# Shaping a minibinder for a Chryseobacterium SMI1/KNR4 protein

An arginine on one helix of the target, an SMI1/KNR4 family protein from Chryseobacterium, has both a glutamate and another arginine of the binder for neighbours. Nearby lie an aspartate and a stretch of aromatic and aliphatic side chains.

Target sequence, possibly a single domain: MDIQYLKVMKNNPLVGEEENEGITKQQITEMEAFANHKFPDAYREFLYLGGHNNNVTQFSDSSSYLFYQKLRKSVNLVLQEDDFKIEKDFWVVAALDGGQQFDFFFYDEGENPPIYYYCSYLGEFDDNISGEGPGIKKISDSFTKYVEKRIKAHKS

Starting binder: GFSLAFKDTVYKIAKEVSPSLTNKELKDRLRELFDKYKDDFGAKDDEATKERFVEILFELFYRIYN

The binder has 66 residues in three helices, and the first and third supply most of the interface. All structures and binding changes here are computed, and none is measured. Each variant mutates the working design, the best binder up to that point.

## The third helix and its neighbours

What happens when the binder's Glu59 goes to Arg and Arg63 to Ala?

Prediction: Affinity is about unchanged. Glu59 originally pairs with the target's Arg150, and Arg63 with its Asp103. The pose shifts, Arg59 takes over Asp103, and the binder's Glu55 picks up Arg150. Keeping both target charges paired may explain the tie. The starting binder remains the working design.

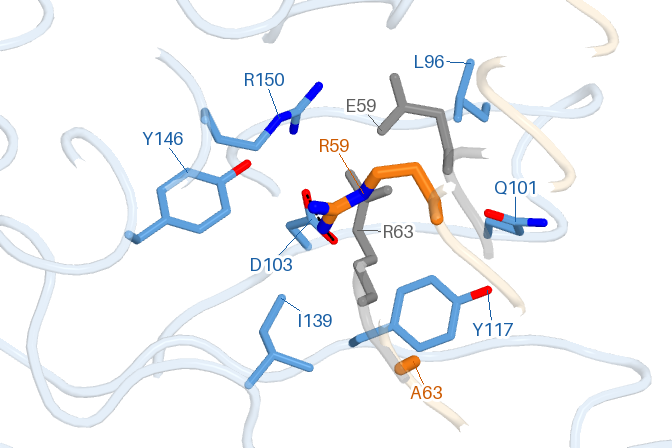
Glu59 to Arg and Arg63 to Ala near the target's Asp103 and Arg150, with old side chains gray, new ones orange and target residues blue. In every panel, a dashed line is a polar contact in that particular model; some don't hold up in repeat predictions, and the text doesn't count them.

What about Tyr11 to Arg, Ala14 to Arg, Lys27 to His and Ile64 to Glu?

Prediction: Affinity falls sharply, and no reliable complex emerges. Tyr11 had rested on the target's Ser130, Ala14 on its Ile129, and Ile64 on its Leu122 and Phe125, while Lys27 only grazed the surface. Putting charges at packing positions is a plausible cause.

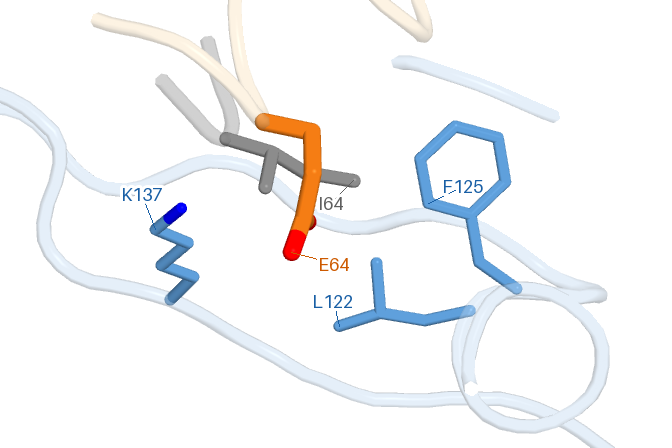
Ile64 to Glu beside the target's Leu122, Phe125 and Lys137.

How do Glu55 to Lys and Phe58 to Ile fare?

Prediction: Affinity is lower. Lys55 still lies against the target's Phe59, but the smaller Ile58 loses the ring's contacts with that residue and the target's Ala153. Either the lost packing or the charge reversal could be responsible.

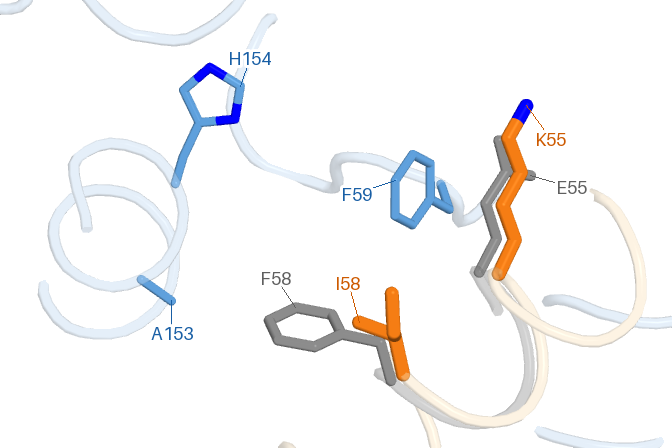
Glu55 to Lys and Phe58 to Ile near the target's Phe59 and Ala153.

What follows from Lys24 to Glu with Glu59 to Asp?

Prediction: Affinity drops steeply, leaving the binder's placement uncertain. Lys24 hardly meets the target, whereas Glu59 packs against the target's Phe59 and Leu96 while pairing with Arg150. Aspartate keeps the charge but may be too short for both jobs.

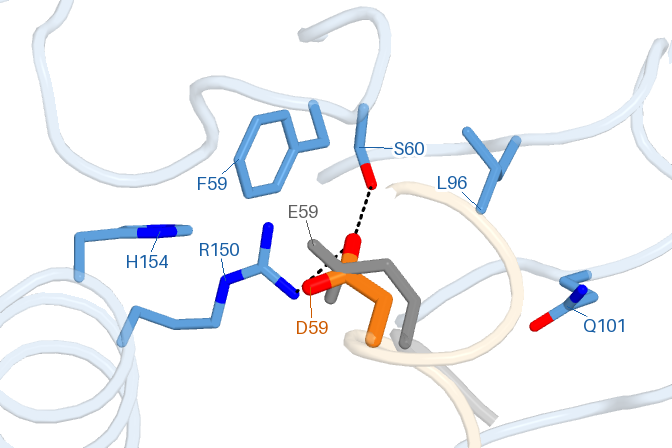
Glu59 to Asp among the target's Phe59, Leu96 and Arg150.

And Lys7 to Met with Glu59 to Leu?

Prediction: Affinity is much lower. Met7 stays on the target's Tyr121 but loses lysine's hydrogen bond to Gln100. Leu59 retains the target's Leu96 while giving up Phe59 and the Arg150 salt bridge, and packing alone may be a poor substitute for that pairing.

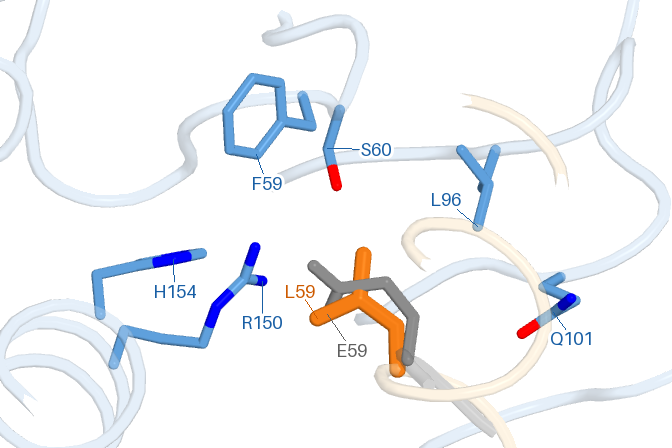
Glu59 to Leu near the target's Leu96 and Arg150.

What do Leu60 to Gln and Ile64 to Ala do?

Prediction: Affinity falls far, with no dependable pose. Leu60 had covered the target's Tyr117 and Tyr121, and Ile64 its Leu122 and Phe125. Making one polar and the other small probably leaves this hydrophobic surface poorly covered.

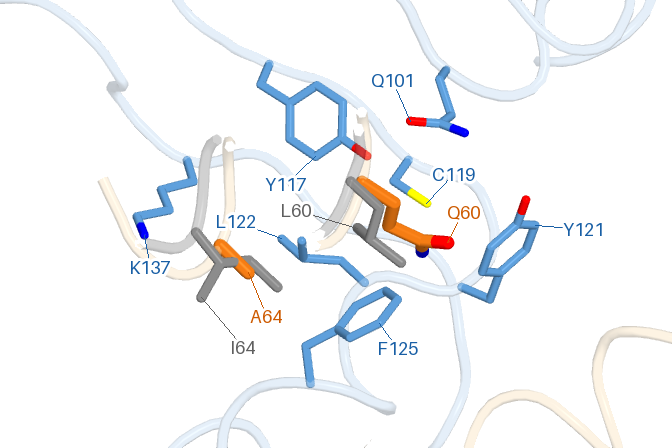
Leu60 to Gln and Ile64 to Ala facing the target's Tyr117, Tyr121, Leu122 and Phe125.

## The aromatic patch and the edges of the site

What comes of Lys7 to Leu and Asp8 to Tyr, in the first helix?

Prediction: Affinity rises. Leu7 gives up the hydrogen bond to the target's Gln100 but packs on Phe125 as well as Tyr121, a natural setting for a hydrophobic side chain. Position 8 has no lasting contact before or after, so its share is unclear. Both mutations enter the working design.

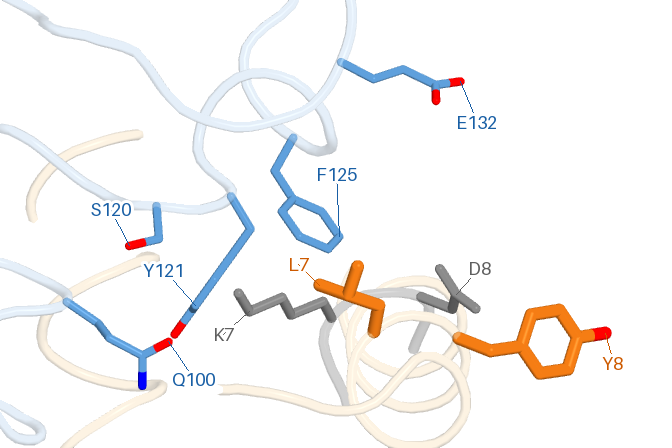
Lys7 to Leu and Asp8 to Tyr near the target's Gln100, Tyr121 and Phe125.

How does the binder respond to Phe58 to Arg and Asn66 to Asp?

Prediction: Affinity falls substantially. Arg58 still touches the target's Phe59, and the terminal Asp66 turns a glancing contact with its Lys149 into a salt bridge. Elsewhere, the binder's Lys27 leaves Phe59 and Ile64 loses a backbone hydrogen bond to the target's Lys137. These changes do not clearly explain so large a loss.

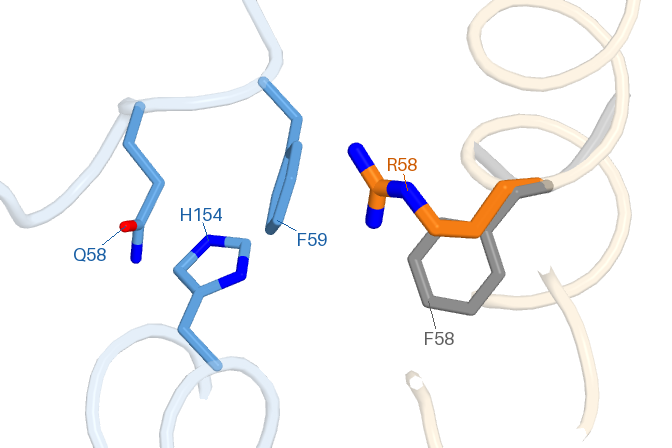
Phe58 to Arg beside the target's Phe59.

What is the effect of Arg52 to Glu with Glu55 to Gln?

Prediction: Affinity goes down. Arg52 forms a salt bridge with the target's Asp97, which the like-charged Glu52 cannot make. Gln55 keeps its contact with the target's Phe59, although its missing charge may also matter.

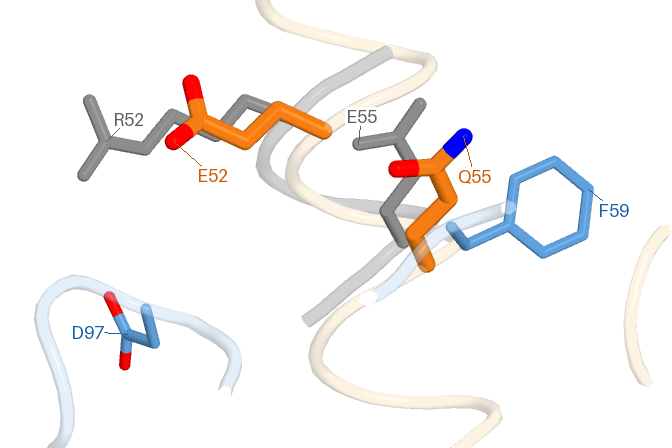
Arg52 to Glu and Glu55 to Gln near the target's Asp97 and Phe59.

What about Tyr11 to Trp and Ile64 to Leu?

Prediction: Affinity is higher. Position 11 now rests on the target's Phe125, and tryptophan offers it a broader ring. Leu64 also keeps Phe125, trading the target's Leu122 and a backbone bond to Lys137 for contact with Asp126. The binder's Leu60 regains the target's Tyr117. Better packing is a possible reason, and both mutations carry forward.

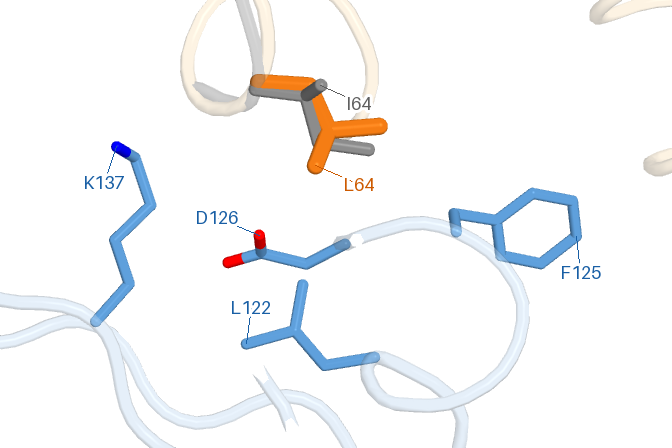
Ile64 to Leu among the target's Leu122, Phe125 and Asp126.

How do Phe6 to Met, Asn23 to Ile, Phe58 to Leu and Leu64 to Ala combine?

Prediction: Affinity plunges, and the complex has no trustworthy pose. Isoleucine cannot reproduce Asn23's side-chain hydrogen bonding near the target's Ala153 and Ser156. The other mutations remove bulk or rings that met the target's Tyr121, Phe59 and Phe125, so the loss may be shared.

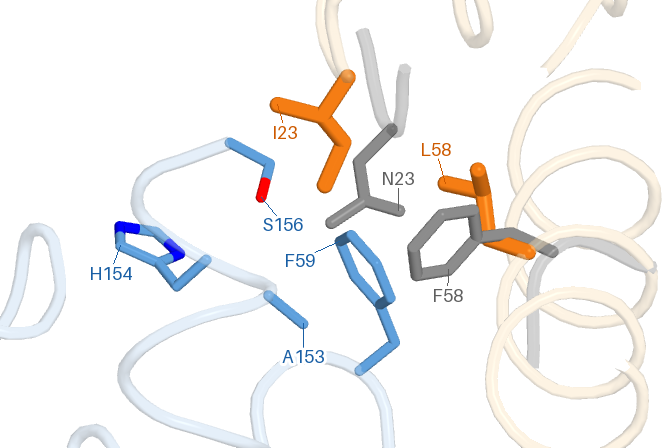
Asn23 to Ile and Phe58 to Leu near the target's Phe59, Ala153 and Ser156.

## The binder's C-terminal end

What happens with Tyr62 to Phe, Arg63 to Glu, Leu64 to Phe and Asn66 to Pro?

Prediction: Affinity is far lower. Glu63 gains a salt bridge to the target's Arg150 but puts a negative charge beside Asp103, its former partner. Pro66 loses the backbone hydrogen bond to the target's Lys149. Phe62 and Phe64 both touch more of the target, yet the charge conflict may outweigh that packing.

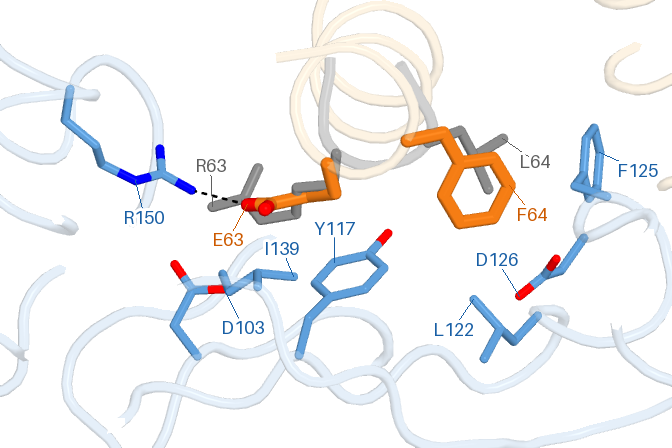
Arg63 to Glu and Leu64 to Phe near the target's Asp103, Phe125 and Arg150.

And with Trp11 to Phe, Ser20 to Thr, Tyr62 to Phe and Leu64 to Ile?

Prediction: Affinity increases. Phe62 trades a hydrogen bond to the target's Lys149 backbone for packing along Lys149 and Arg150, while keeping Ala153. Ile64 recovers the target's Leu122, Phe11 stays on Phe125, and Thr20 makes no stable contact. The binder's Tyr8 now reaches Phe125 too, and its Lys15 pairs with the target's Asp127. No mutation can be credited alone, and all four join the working design.

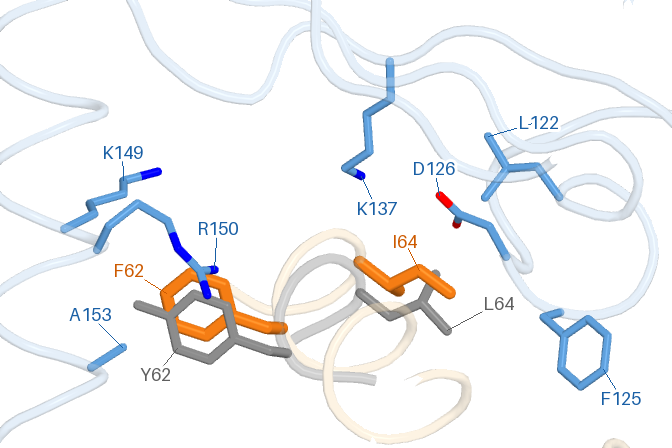
Leu64 to Ile and Tyr62 to Phe against the target's Leu122, Phe125, Lys149, Arg150 and Ala153.

## Around the target's Asp103 and Arg150

What results from Lys24 to Leu, Glu55 to Tyr, Glu59 to Val and Arg63 to Val?

Prediction: Affinity falls heavily, without a credible pose. Lys24 is peripheral, but Glu55 now hydrogen-bonds to the target's Ser60, and Glu59 and Arg63 pair with its Arg150 and Asp103. Valines can replace neither salt bridge, which likely contributes.

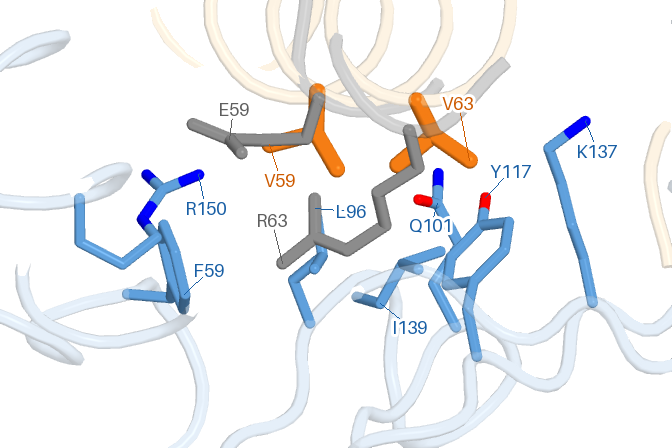
Arg63 to Val and Glu59 to Val near the target's Leu96, Tyr117 and Arg150, with the variant laid onto the earlier design's pose.

How do Tyr8 to Phe and Arg63 to Asn compare?

Prediction: Affinity declines. Asn63 still packs on the target's Tyr117 and Ile139 and hydrogen-bonds to Arg150, but the Asp103 salt bridge is gone. Phe8 loses the target's Phe125. Relieving the repulsion between the arginines apparently fails to offset the losses.

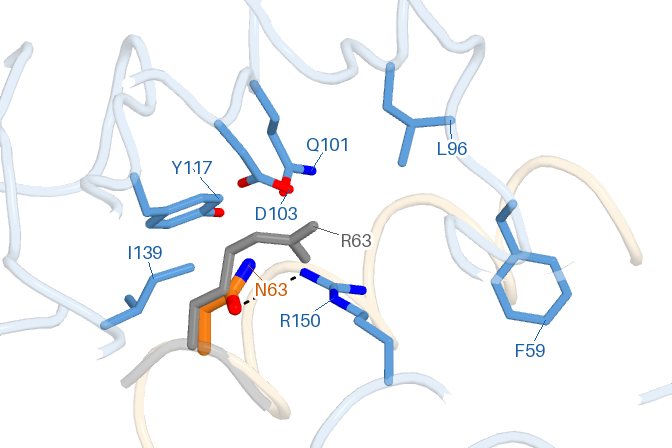
Arg63 to Asn among the target's Asp103, Tyr117, Ile139 and Arg150.

What about Tyr8 to Ile, Asn23 to Asp, Ile56 to Ala and Arg63 to Tyr?

Prediction: Affinity is greatly reduced. Tyr63 hydrogen-bonds to the target's Arg150 but abandons Asp103, which now has the binder's like-charged Glu59 close by. Ile8 leaves the target's Phe125, Asp23 loses the bonds to Ala153 and Ser156, and Ala56 no longer packs on Asp97. Any of these could contribute.

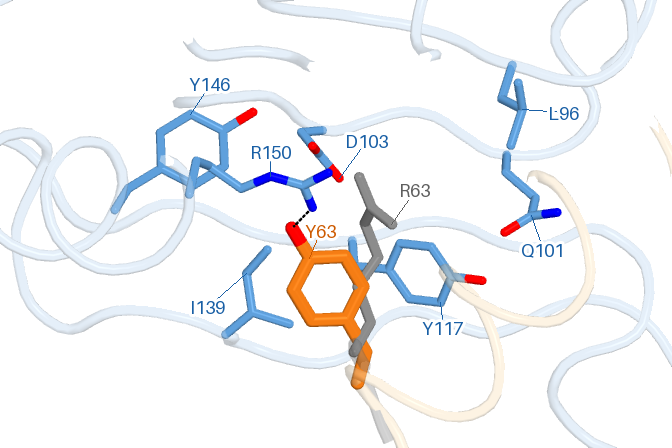
Arg63 to Tyr near the target's Asp103, Tyr117 and Arg150.

## The two flanks, at the target's Ser60 and Phe125

What do Phe11 to His and Glu55 to Tyr bring?

Prediction: Affinity drops markedly. His11 stays on the target's Phe125, though with a more polar ring. Tyr55 touches the target's Phe59 but loses Leu96 and the hydrogen bonds to Ser60, which suggests that a ring cannot stand in for the carboxylate.

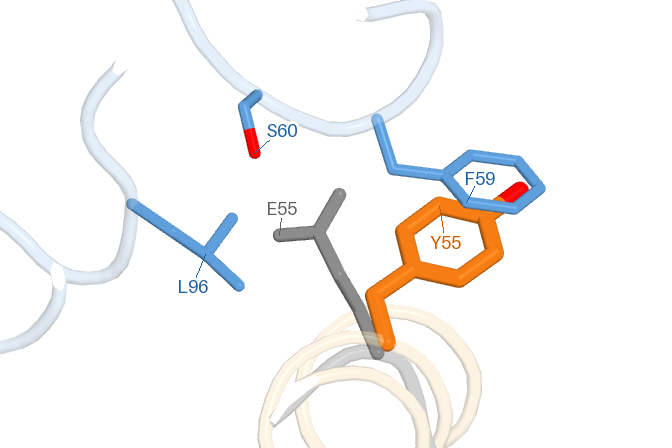
Glu55 to Tyr beside the target's Phe59, Ser60 and Leu96.

What happens with Leu4 to Met, Leu7 to Phe, Tyr8 to His and Ile64 to Glu?

Prediction: Affinity is much lower. The new first-helix residues all touch the target's Phe125. Glu64 forms a salt bridge with the target's Lys137, but it leaves Leu122 and Phe125 and approaches the like-charged Asp126, probably a poor exchange.

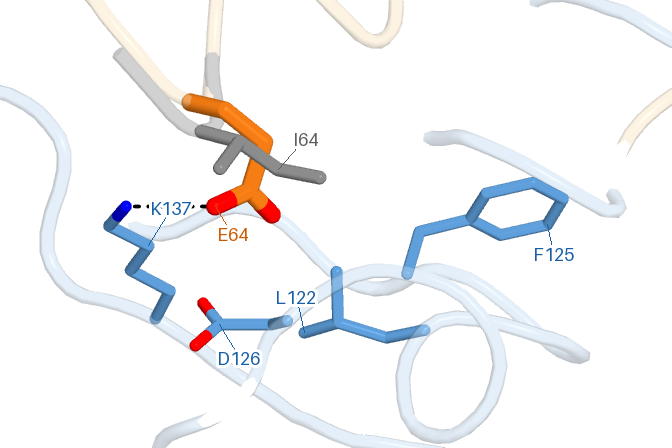
Ile64 to Glu among the target's Leu122, Phe125, Asp126 and Lys137.

How do Lys15 to His and Glu55 to His fare?

Prediction: Affinity falls a long way. His15 loses the salt bridge to the target's Asp127. His55 keeps only the target's Phe59, losing Leu96 and the bonds to Ser60. Histidine, usually uncharged, seems unable to replace these polar pairings.

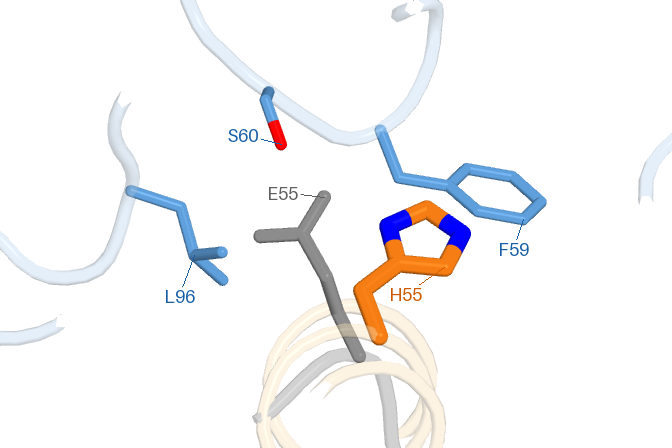
Glu55 to His near the target's Phe59, Ser60 and Leu96.

## What the target asks of a binder

The best design carries Lys7 to Leu, Asp8 to Tyr, Tyr11 to Phe, Ser20 to Thr and Tyr62 to Phe. Its predicted affinity is far higher than the starting binder's, and its interface is modelled with confidence.

Final binder: GFSLAFLYTVFKIAKEVSPTLTNKELKDRLRELFDKYKDDFGAKDDEATKERFVEILFELFFRIYN

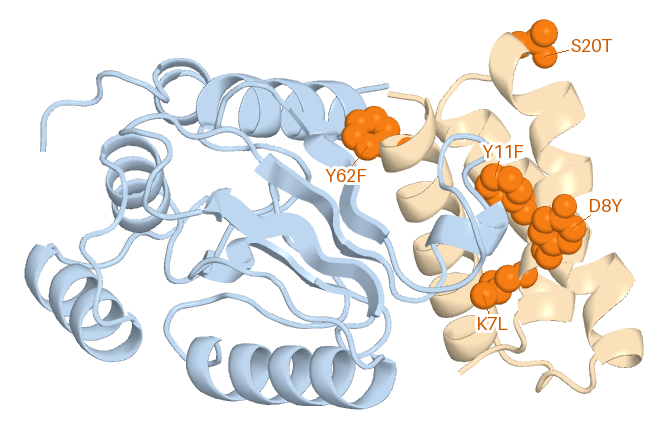
The final complex, with the target pale blue, the binder pale orange and side chains that differ from the start as orange spheres.

Mutations always come in groups, so single-position preferences are inferences. The predictions favor hydrophobic cover for the target's Phe125, supplied by the binder's Leu7, Tyr8, Phe11, Leu60 and an isoleucine or leucine at 64. The binder's Leu4 meets the target's Tyr121, and Phe62 lies along its Lys149, Arg150 and Ala153.

They also favor partners for both of the target's Arg150 and Asp103, here the binder's Glu59 and Arg63, although a rearranged pairing does about as well. At the edges, they favor the binder's Glu55 for the target's Ser60, Asn23 for its Ala153 and Ser156, and Lys15 for its Asp127.

The predictions weigh against alanine or glutamate at binder position 64, replacing Glu55 or Phe58, and leaving Asp103 or Arg150 unpaired. A new salt bridge is no guarantee of higher predicted affinity, especially when it costs hydrophobic packing or brings like charges together.